# Mutating a minibinder against a fig lectin domain

The target is a jacalin-type lectin domain-containing protein from Ficus carica.

Target sequence: MYIAKVGPWGGSGGRAWDDKSHTGINTIYLSHGDCIGSFQVIYRNQGSQPIIGVKHQCGADGFKDETIGLGVGEVIVKVSGYFGSARQHTVVRSLTFTTNRRTYGPYGKQEGEHFDFPIQRGVIVGFFGATGDVLDSIGFHLSC

Starting minibinder sequence: VKAAPVRFEFPPIDTVEEYEMAYDIVRVLLENFEKRSSSGNSEQRKYSKSKLKYLEEELRKRLQ

All structures and effects described here come from computer prediction rather than measurement.

## E18Q

Glu18, in the binder's first helix, lay against the target's Tyr2. Mutating it to glutamine increased predicted affinity, and the variant became the running best. Gln18 rested on the same tyrosine, so no new contact at this position explained the gain. A neutral amide may simply be cheaper than a carboxylate to shield from water beside an aromatic ring.

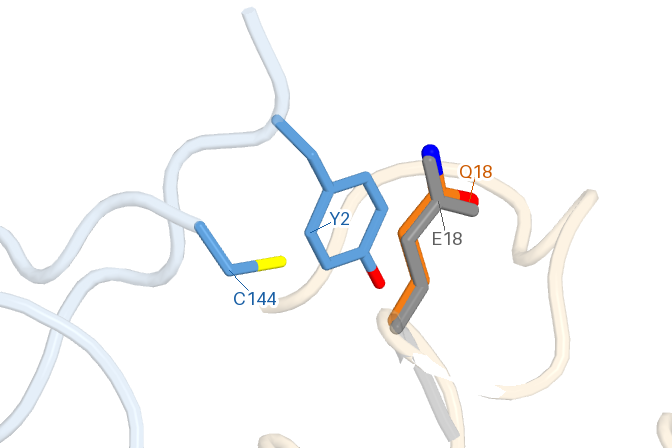
E18Q is shown with target Tyr2 and Cys144, with the old side chain gray, the new one orange and the target's residues blue. Throughout, dashed lines are the polar contacts of just the one model drawn; the text counts only contacts that most of the models share.

## M21F

One turn along the helix, Met21 sat in a pocket formed by the target's Tyr2, Arg121, Leu142, Ser143 and Cys144. With phenylalanine in its place, predicted affinity was essentially unchanged, and the running best kept methionine.

The ring retained those partners and also reached target Ala4. Elsewhere, binder Leu29 met target Val6, while binder Glu17 left target Cys144. The pocket apparently accepted either hydrophobic side chain about equally well.

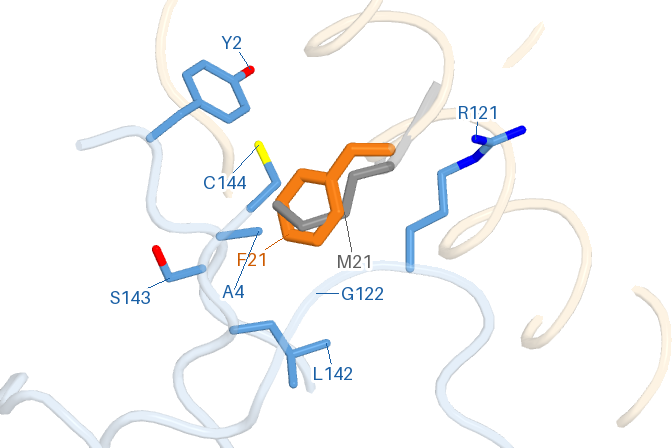
M21F is shown among target Tyr2, Ala4, Arg121, Gly122 and Leu142 to Cys144.

## Q18Y and M21E

This variant changed both Gln18, beside target Tyr2, and Met21, in the adjoining pocket. Predicted affinity decreased sharply, and both mutations were discarded.

No reliable bound structure emerged. Putting a carboxylate into a largely nonpolar pocket was a likely cause, since a charge that gives up its water needs good polar partners in return. Tyr18 could also have contributed.

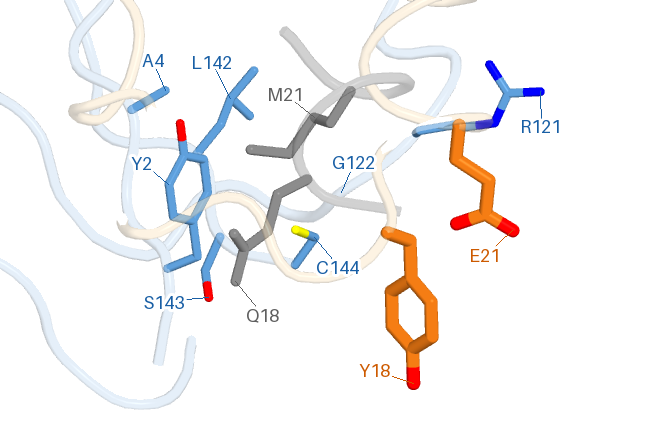
M21E and Q18Y are laid onto the earlier design's pose, with target residues including Tyr2, Arg121 and Leu142.

## R27F

Arg27, in the same binder helix, formed a hydrogen bond with the target's Gln120. Substituting phenylalanine decreased predicted affinity, so arginine stayed. Phe27 found no consistent partner on the target. A long, polar side chain probably suited this position better than a ring unable to make that bond.

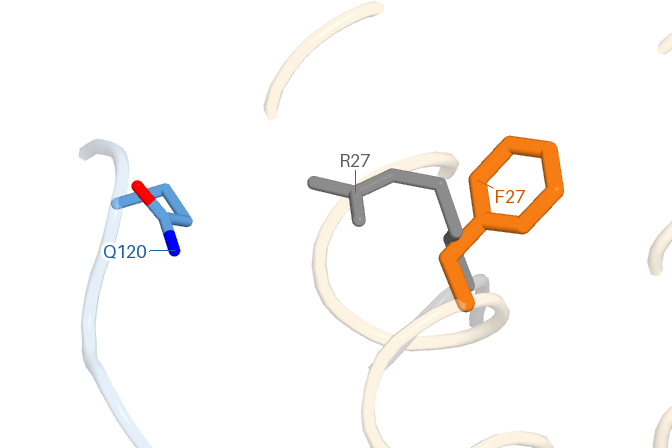
R27F is shown with target Gln120.

## V1D

Val1, at the binder's N-terminus, had no lasting contact with the target. Predicted affinity increased when it became aspartate, making this variant the running best.

Asp1 hydrogen-bonded to the backbone of target Gly13 and Thr90, lay against His89 and used its own backbone for a further bond to Thr90. These interactions plausibly anchored a loose end, outweighing repulsion from the target's nearby Asp136.

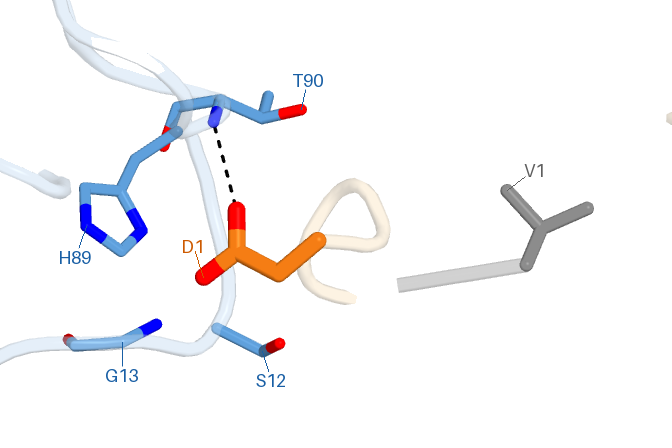
V1D is shown with target Ser12, Gly13, His89 and Thr90, with the old binder laid onto the new pose.

## A4R

In the binder's N-terminal loop, Ala4 shared a backbone hydrogen bond with target Gly10. The arginine variant showed a decrease in predicted affinity and was dropped.

Arg4 kept that bond and added contact with target Ser12, and binder Glu9 settled against target Lys5. However, binder Lys2 lost its hydrogen bonds to Ser12, and binder Gln18 parted from target Cys144. The larger side chain may have displaced its neighbors from this glycine-rich stretch of the target.

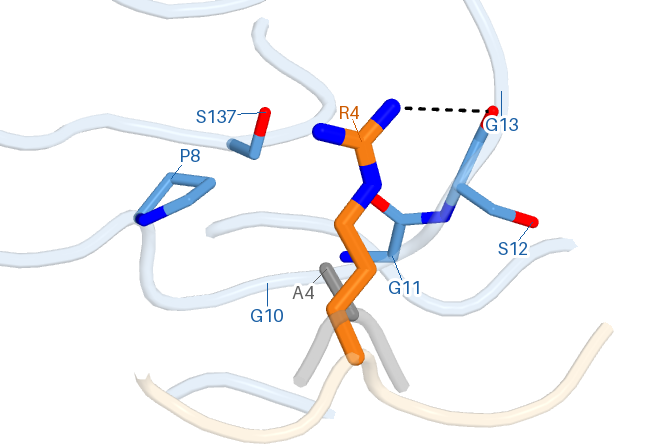
A4R is shown with target Pro8, Gly10 to Gly13 and Ser137.

## R7F, E9R and P11Y

Arg7 and Glu9, in a short binder strand, paired through their backbones with target Gly7 and Lys5. Just beyond them, Pro11 touched target Tyr2 and Ile3, and its backbone hydrogen-bonded to Tyr2. Mutating all three decreased predicted affinity, and none was kept.

The strand pairing survived, and Phe7 spread across target Lys5, Gly7, Pro8 and Phe128. But Arg9 placed a positive charge near Lys5, and Tyr11 gave up Tyr2, though it gained a backbone bond to Ile3. Either change might have offset the added packing.

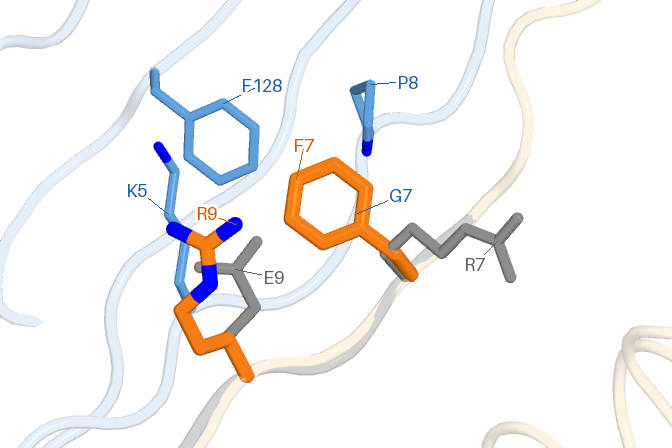
R7F and E9R are shown with target Lys5, Gly7, Pro8 and Phe128.

## A3M, I25Q and R36K

Binder Ala3 touched target Phe83, Ile25 nestled against target Val6, Phe117 and Leu142, and Arg36 formed a salt bridge with target Glu113. Together, the mutations caused a large decrease in predicted affinity, leaving the running best in place.

The complex could not be modelled with confidence. I25Q was the natural suspect because it put a polar amide against three hydrophobic side chains, although its effect was not separated from the others.

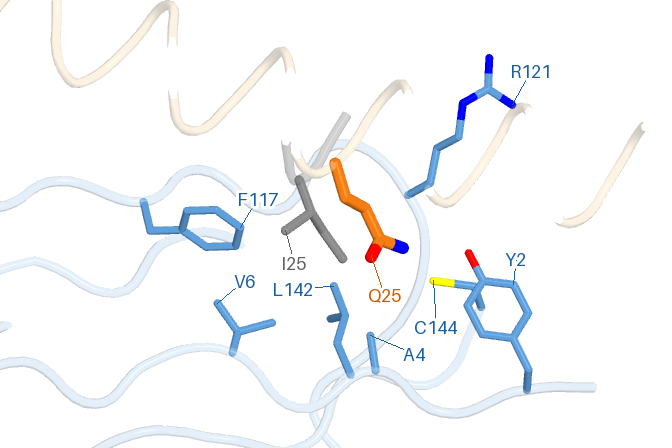
I25Q is shown with target residues including Val6, Phe117 and Leu142.

## E20D

Glu20, on the binder helix, lay against target Arg121 and formed a salt bridge with it. Shortening it to aspartate decreased predicted affinity, and the mutation was set aside.

Asp20 still made both interactions, so local contacts did not explain the result. Farther away, binder Asp1 lost its bond to target Gly13, and binder Gln18 lost target Cys144. Aspartate's weaker helix preference and smaller nonpolar surface may have mattered.

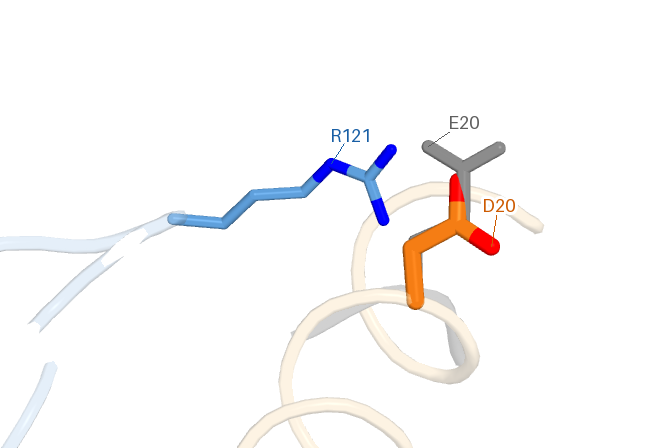
E20D is shown with target Arg121.

## A4F, M21S and I25M

This variant altered binder Ala4, backbone-bonded to target Gly10, along with Met21 in the pocket by target Tyr2 and Ile25 on the patch around target Phe117. Predicted affinity decreased steeply, and the variant was abandoned.

There was no dependable pose to inspect. Serine would probably leave much of the pocket empty, but a bulky Phe4 or a more flexible Met25 could have shared the blame.

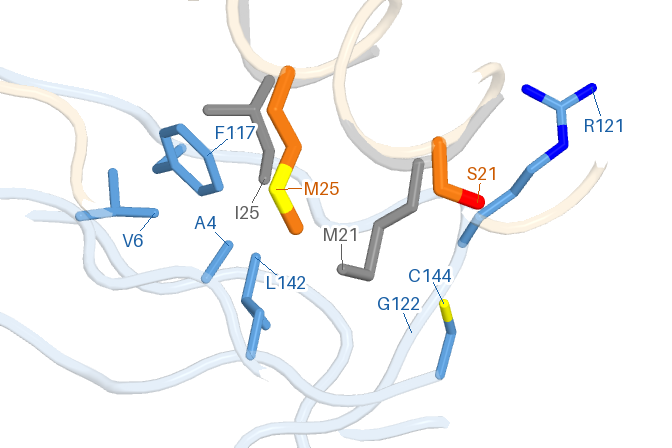
M21S and I25M are laid onto the earlier design's pose, with target residues including Val6, Phe117, Arg121 and Leu142.

## V6P and E20L

Val6, just before the binder's strand, touched target Gly7 and Trp9, while Glu20 held its salt bridge to target Arg121. The double mutation increased predicted affinity and gave a new running best.

Pro6 lay on Trp9, and Leu20 stayed against Arg121 without a charge pair. Binder Arg27 bonded to target Gln120 and binder Arg36 reached target Phe83, although the N-terminus lost bonds to target Ser12 and Gly13.

Proline may have stiffened the approach to the strand. Leucine favors helices and can cover the nonpolar stem of arginine, which would also fit the poorer result with aspartate. Neither mutation could be credited alone, but the salt bridge appeared dispensable.

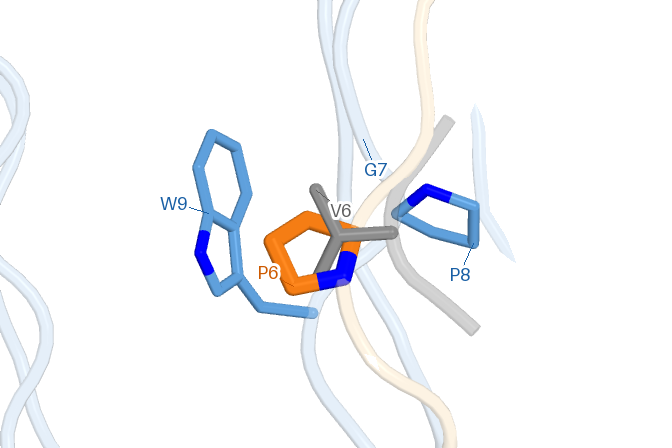
V6P is shown with target Gly7, Pro8 and Trp9.

## M21F, R36S and S37K

Met21 still occupied the pocket between target Tyr2 and Leu142. In the loop after the binder helix, Arg36 touched target Phe83 and formed a salt bridge with target Glu113, whereas Ser37 had no regular partner. An increase in predicted affinity followed, and all three mutations entered the running best.

Phe21 again extended to target Ala4. Ser36 hydrogen-bonded to Glu113, which Lys37 only grazed, and binder Arg27 lost its bond to target Gln120. Since M21F alone had been neutral in an earlier background, the gain may have come from the loop mutations or from the combination.

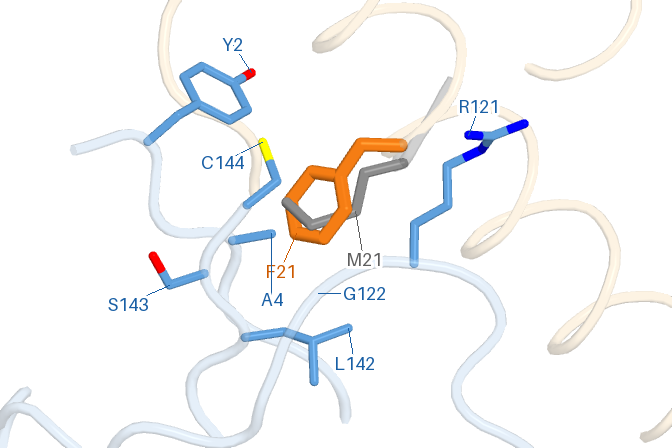
M21F is shown in this variant with target Tyr2, Ala4, Arg121, Gly122 and Leu142 to Cys144.

## R7Y and F8I

In the binder's strand, Arg7 was backbone-paired with target Gly7, and Phe8 only brushed target Lys5. Predicted affinity decreased greatly with tyrosine and isoleucine at these positions, so neither was adopted.

Tyr7 kept the pairing and lay over target Gly7 and Pro8, while Ile8 touched target Ala4. Meanwhile, binder Glu9 lost its packing against Lys5, and binder Pro11 came away from target Ile3. The strand may have sat less snugly despite its new contacts.

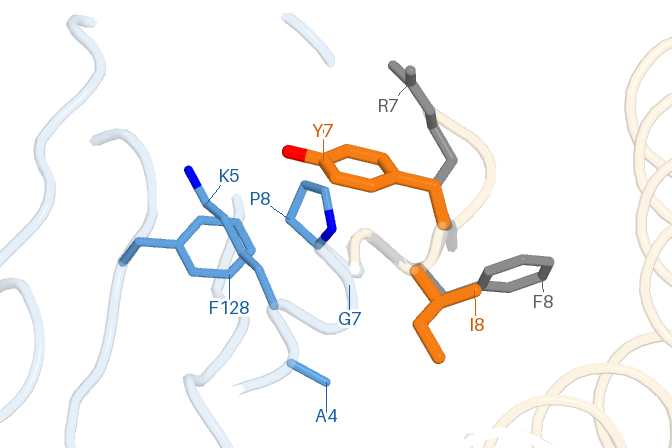
R7Y and F8I are shown with target Ala4, Lys5, Gly7, Pro8 and Phe128.

## F8I

Here Phe8, with its marginal contact to target Lys5, was the only binder residue mutated. Predicted affinity decreased, and the running best retained phenylalanine.

Ile8 again touched target Ala4, and binder Phe10 reached target Tyr2, but Pro11 once more lost target Ile3. The ring at position 8 may have helped shape the binder itself. This loss was milder than the preceding one, suggesting that R7Y had added a penalty in that pair.

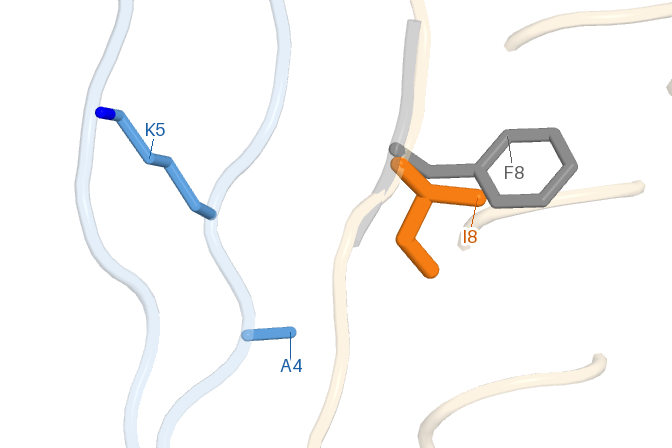
F8I is shown with target Ala4 and Lys5.

## K2R, P5M and F10T

Binder Lys2 skimmed target Gly11, Ser12 and Thr90, Pro5 lightly touched target Pro8, and Phe10 rested on target Ala4. The triple mutation produced a large decrease in predicted affinity and was not carried forward.

Arg2 bonded to target Ser12 through its backbone, Met5 made only glancing contacts, and Thr10 hydrogen-bonded to target Tyr2 while still touching Ala4. However, binder Glu9, Pro11 and Leu29 lost their packing on target Lys5, Ile3 and Val6, respectively. Removing a rigid proline and an aromatic ring may have loosened the whole segment.

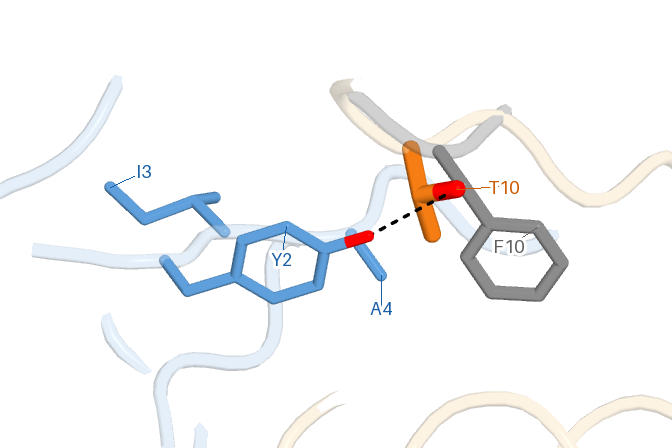
F10T is shown with target Tyr2, Ile3 and Ala4.

## K2R, F8I and F10T

This combination changed binder Lys2, loosely placed near target Ser12, and the phenylalanines at positions 8 and 10, beside target Lys5 and Ala4. It decreased predicted affinity, and the running best stood.

Arg2 now formed a salt bridge with target Glu113, Ile8 touched Ala4, and Thr10 again bonded to target Tyr2. Binder Ala3 traded target Phe83 for Gly11, and Pro11 lost target Ile3. The new polar interactions apparently did not rescue F8I. The larger loss in the preceding variant hinted that Pro5 mattered, though P5M was never tested alone.

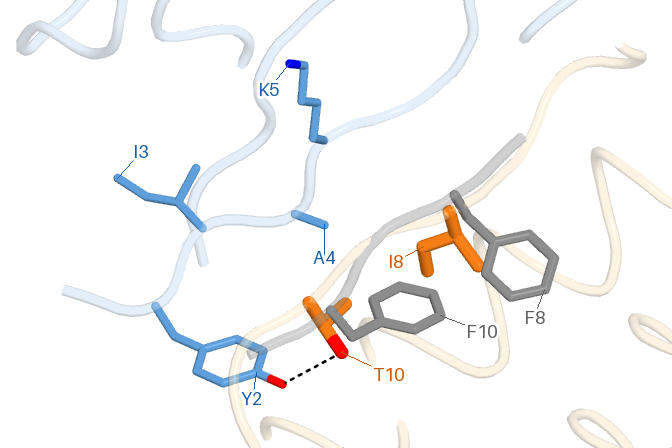
F10T and F8I are shown with target Tyr2, Ile3, Ala4 and Lys5.

## F21W

Binder Phe21 filled the pocket lined by target Tyr2, Ala4, Arg121 and Leu142 to Cys144. Enlarging it to tryptophan decreased predicted affinity sharply, so phenylalanine remained.

Trp21 kept all those partners and added a hydrogen bond to the backbone of Arg121. Yet binder Leu20 no longer lay against Arg121, and binder Asp24 lost its packing on both that residue and target Gln120. The indole was probably too large, levering the neighboring helix surface away from the target.

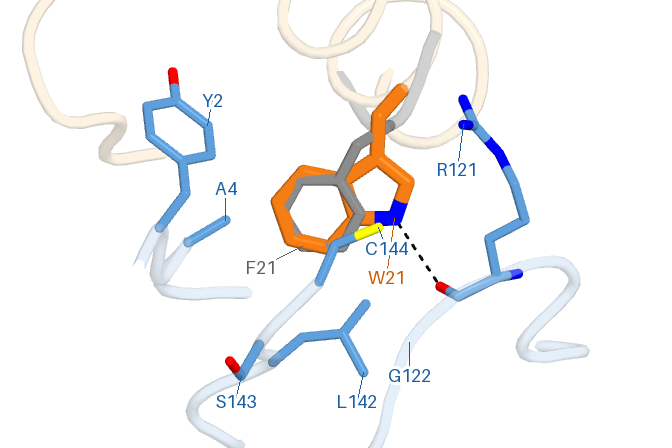
F21W is shown among target Tyr2, Ala4, Arg121, Gly122 and Leu142 to Cys144.

## R27S

In the running best, binder Arg27 made only faint contact with target Gln120. Predicted affinity decreased heavily when it became serine, and the mutation was rejected.

Ser27 had no stable target partner, but losing so slight a contact hardly explained the size of the effect. Arginine favors helices more than either serine or phenylalanine, so it may have supported the binder's fold as well as offering a long polar reach.

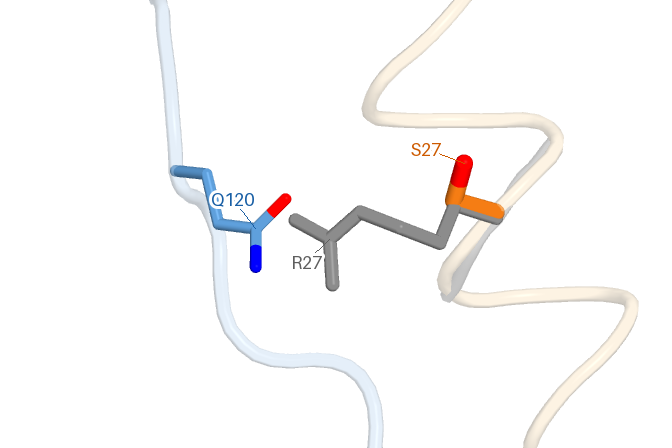
R27S is shown with target Gln120.

## The resulting design

The best design overall was the variant that introduced M21F, R36S and S37K, which also carried E18Q, V1D, V6P and E20L. Its interface was modelled with confidence, and its predicted affinity was far higher than that of the starting design.

Final sequence: DKAAPPRFEFPPIDTVEQYLFAYDIVRVLLENFEKSKSSGNSEQRKYSKSKLKYLEEELRKRLQ

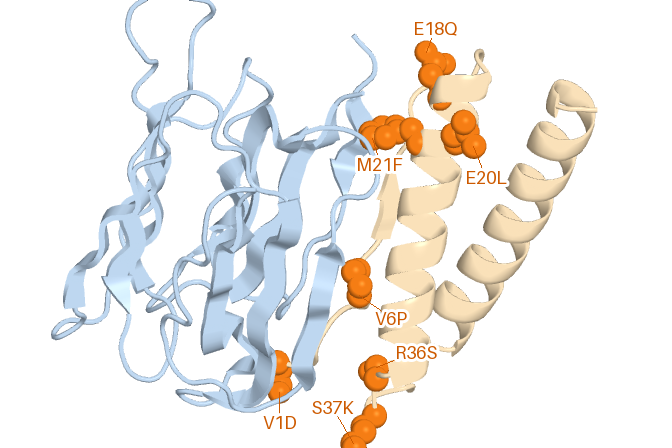
The whole final complex is shown with the target pale blue, the binder pale orange and the side chains that differ from the start as orange spheres.

## What the predictions favor against this target

The predictions favored a binder with a short strand and a helix against the target. Binder positions 7 and 9 paired through their backbones with target Gly7 and Lys5, flanked by Pro6 on target Trp9 and Pro11 on target Tyr2 and Ile3. Keeping Pro5, Arg7, Phe8, Glu9 and Phe10 was preferred to every replacement tried, though only F8I was tested alone. At the N-terminus, Asp1 beside target Thr90 and a small residue at position 4 were favored.

On the helix, position 21 called for methionine or phenylalanine in the pocket between target Tyr2 and Leu142. Ile25, Val28 and Leu29 supplied nonpolar cover around target Phe117. Around this core, the best design placed neutral Gln18 on target Tyr2, Leu20 and acidic Asp24 against target Arg121, Asn32 at the backbone of target Asp116, and Ser36 and Ser38 within hydrogen-bonding reach of target Glu113.

The predictions argued against tryptophan at position 21 and, less directly, against polar side chains at 21 or 25. They also discouraged replacing Arg27 or Phe8, even though both made little contact with the target. Extra contacts at a mutated position often failed to pay when neighboring residues lost theirs.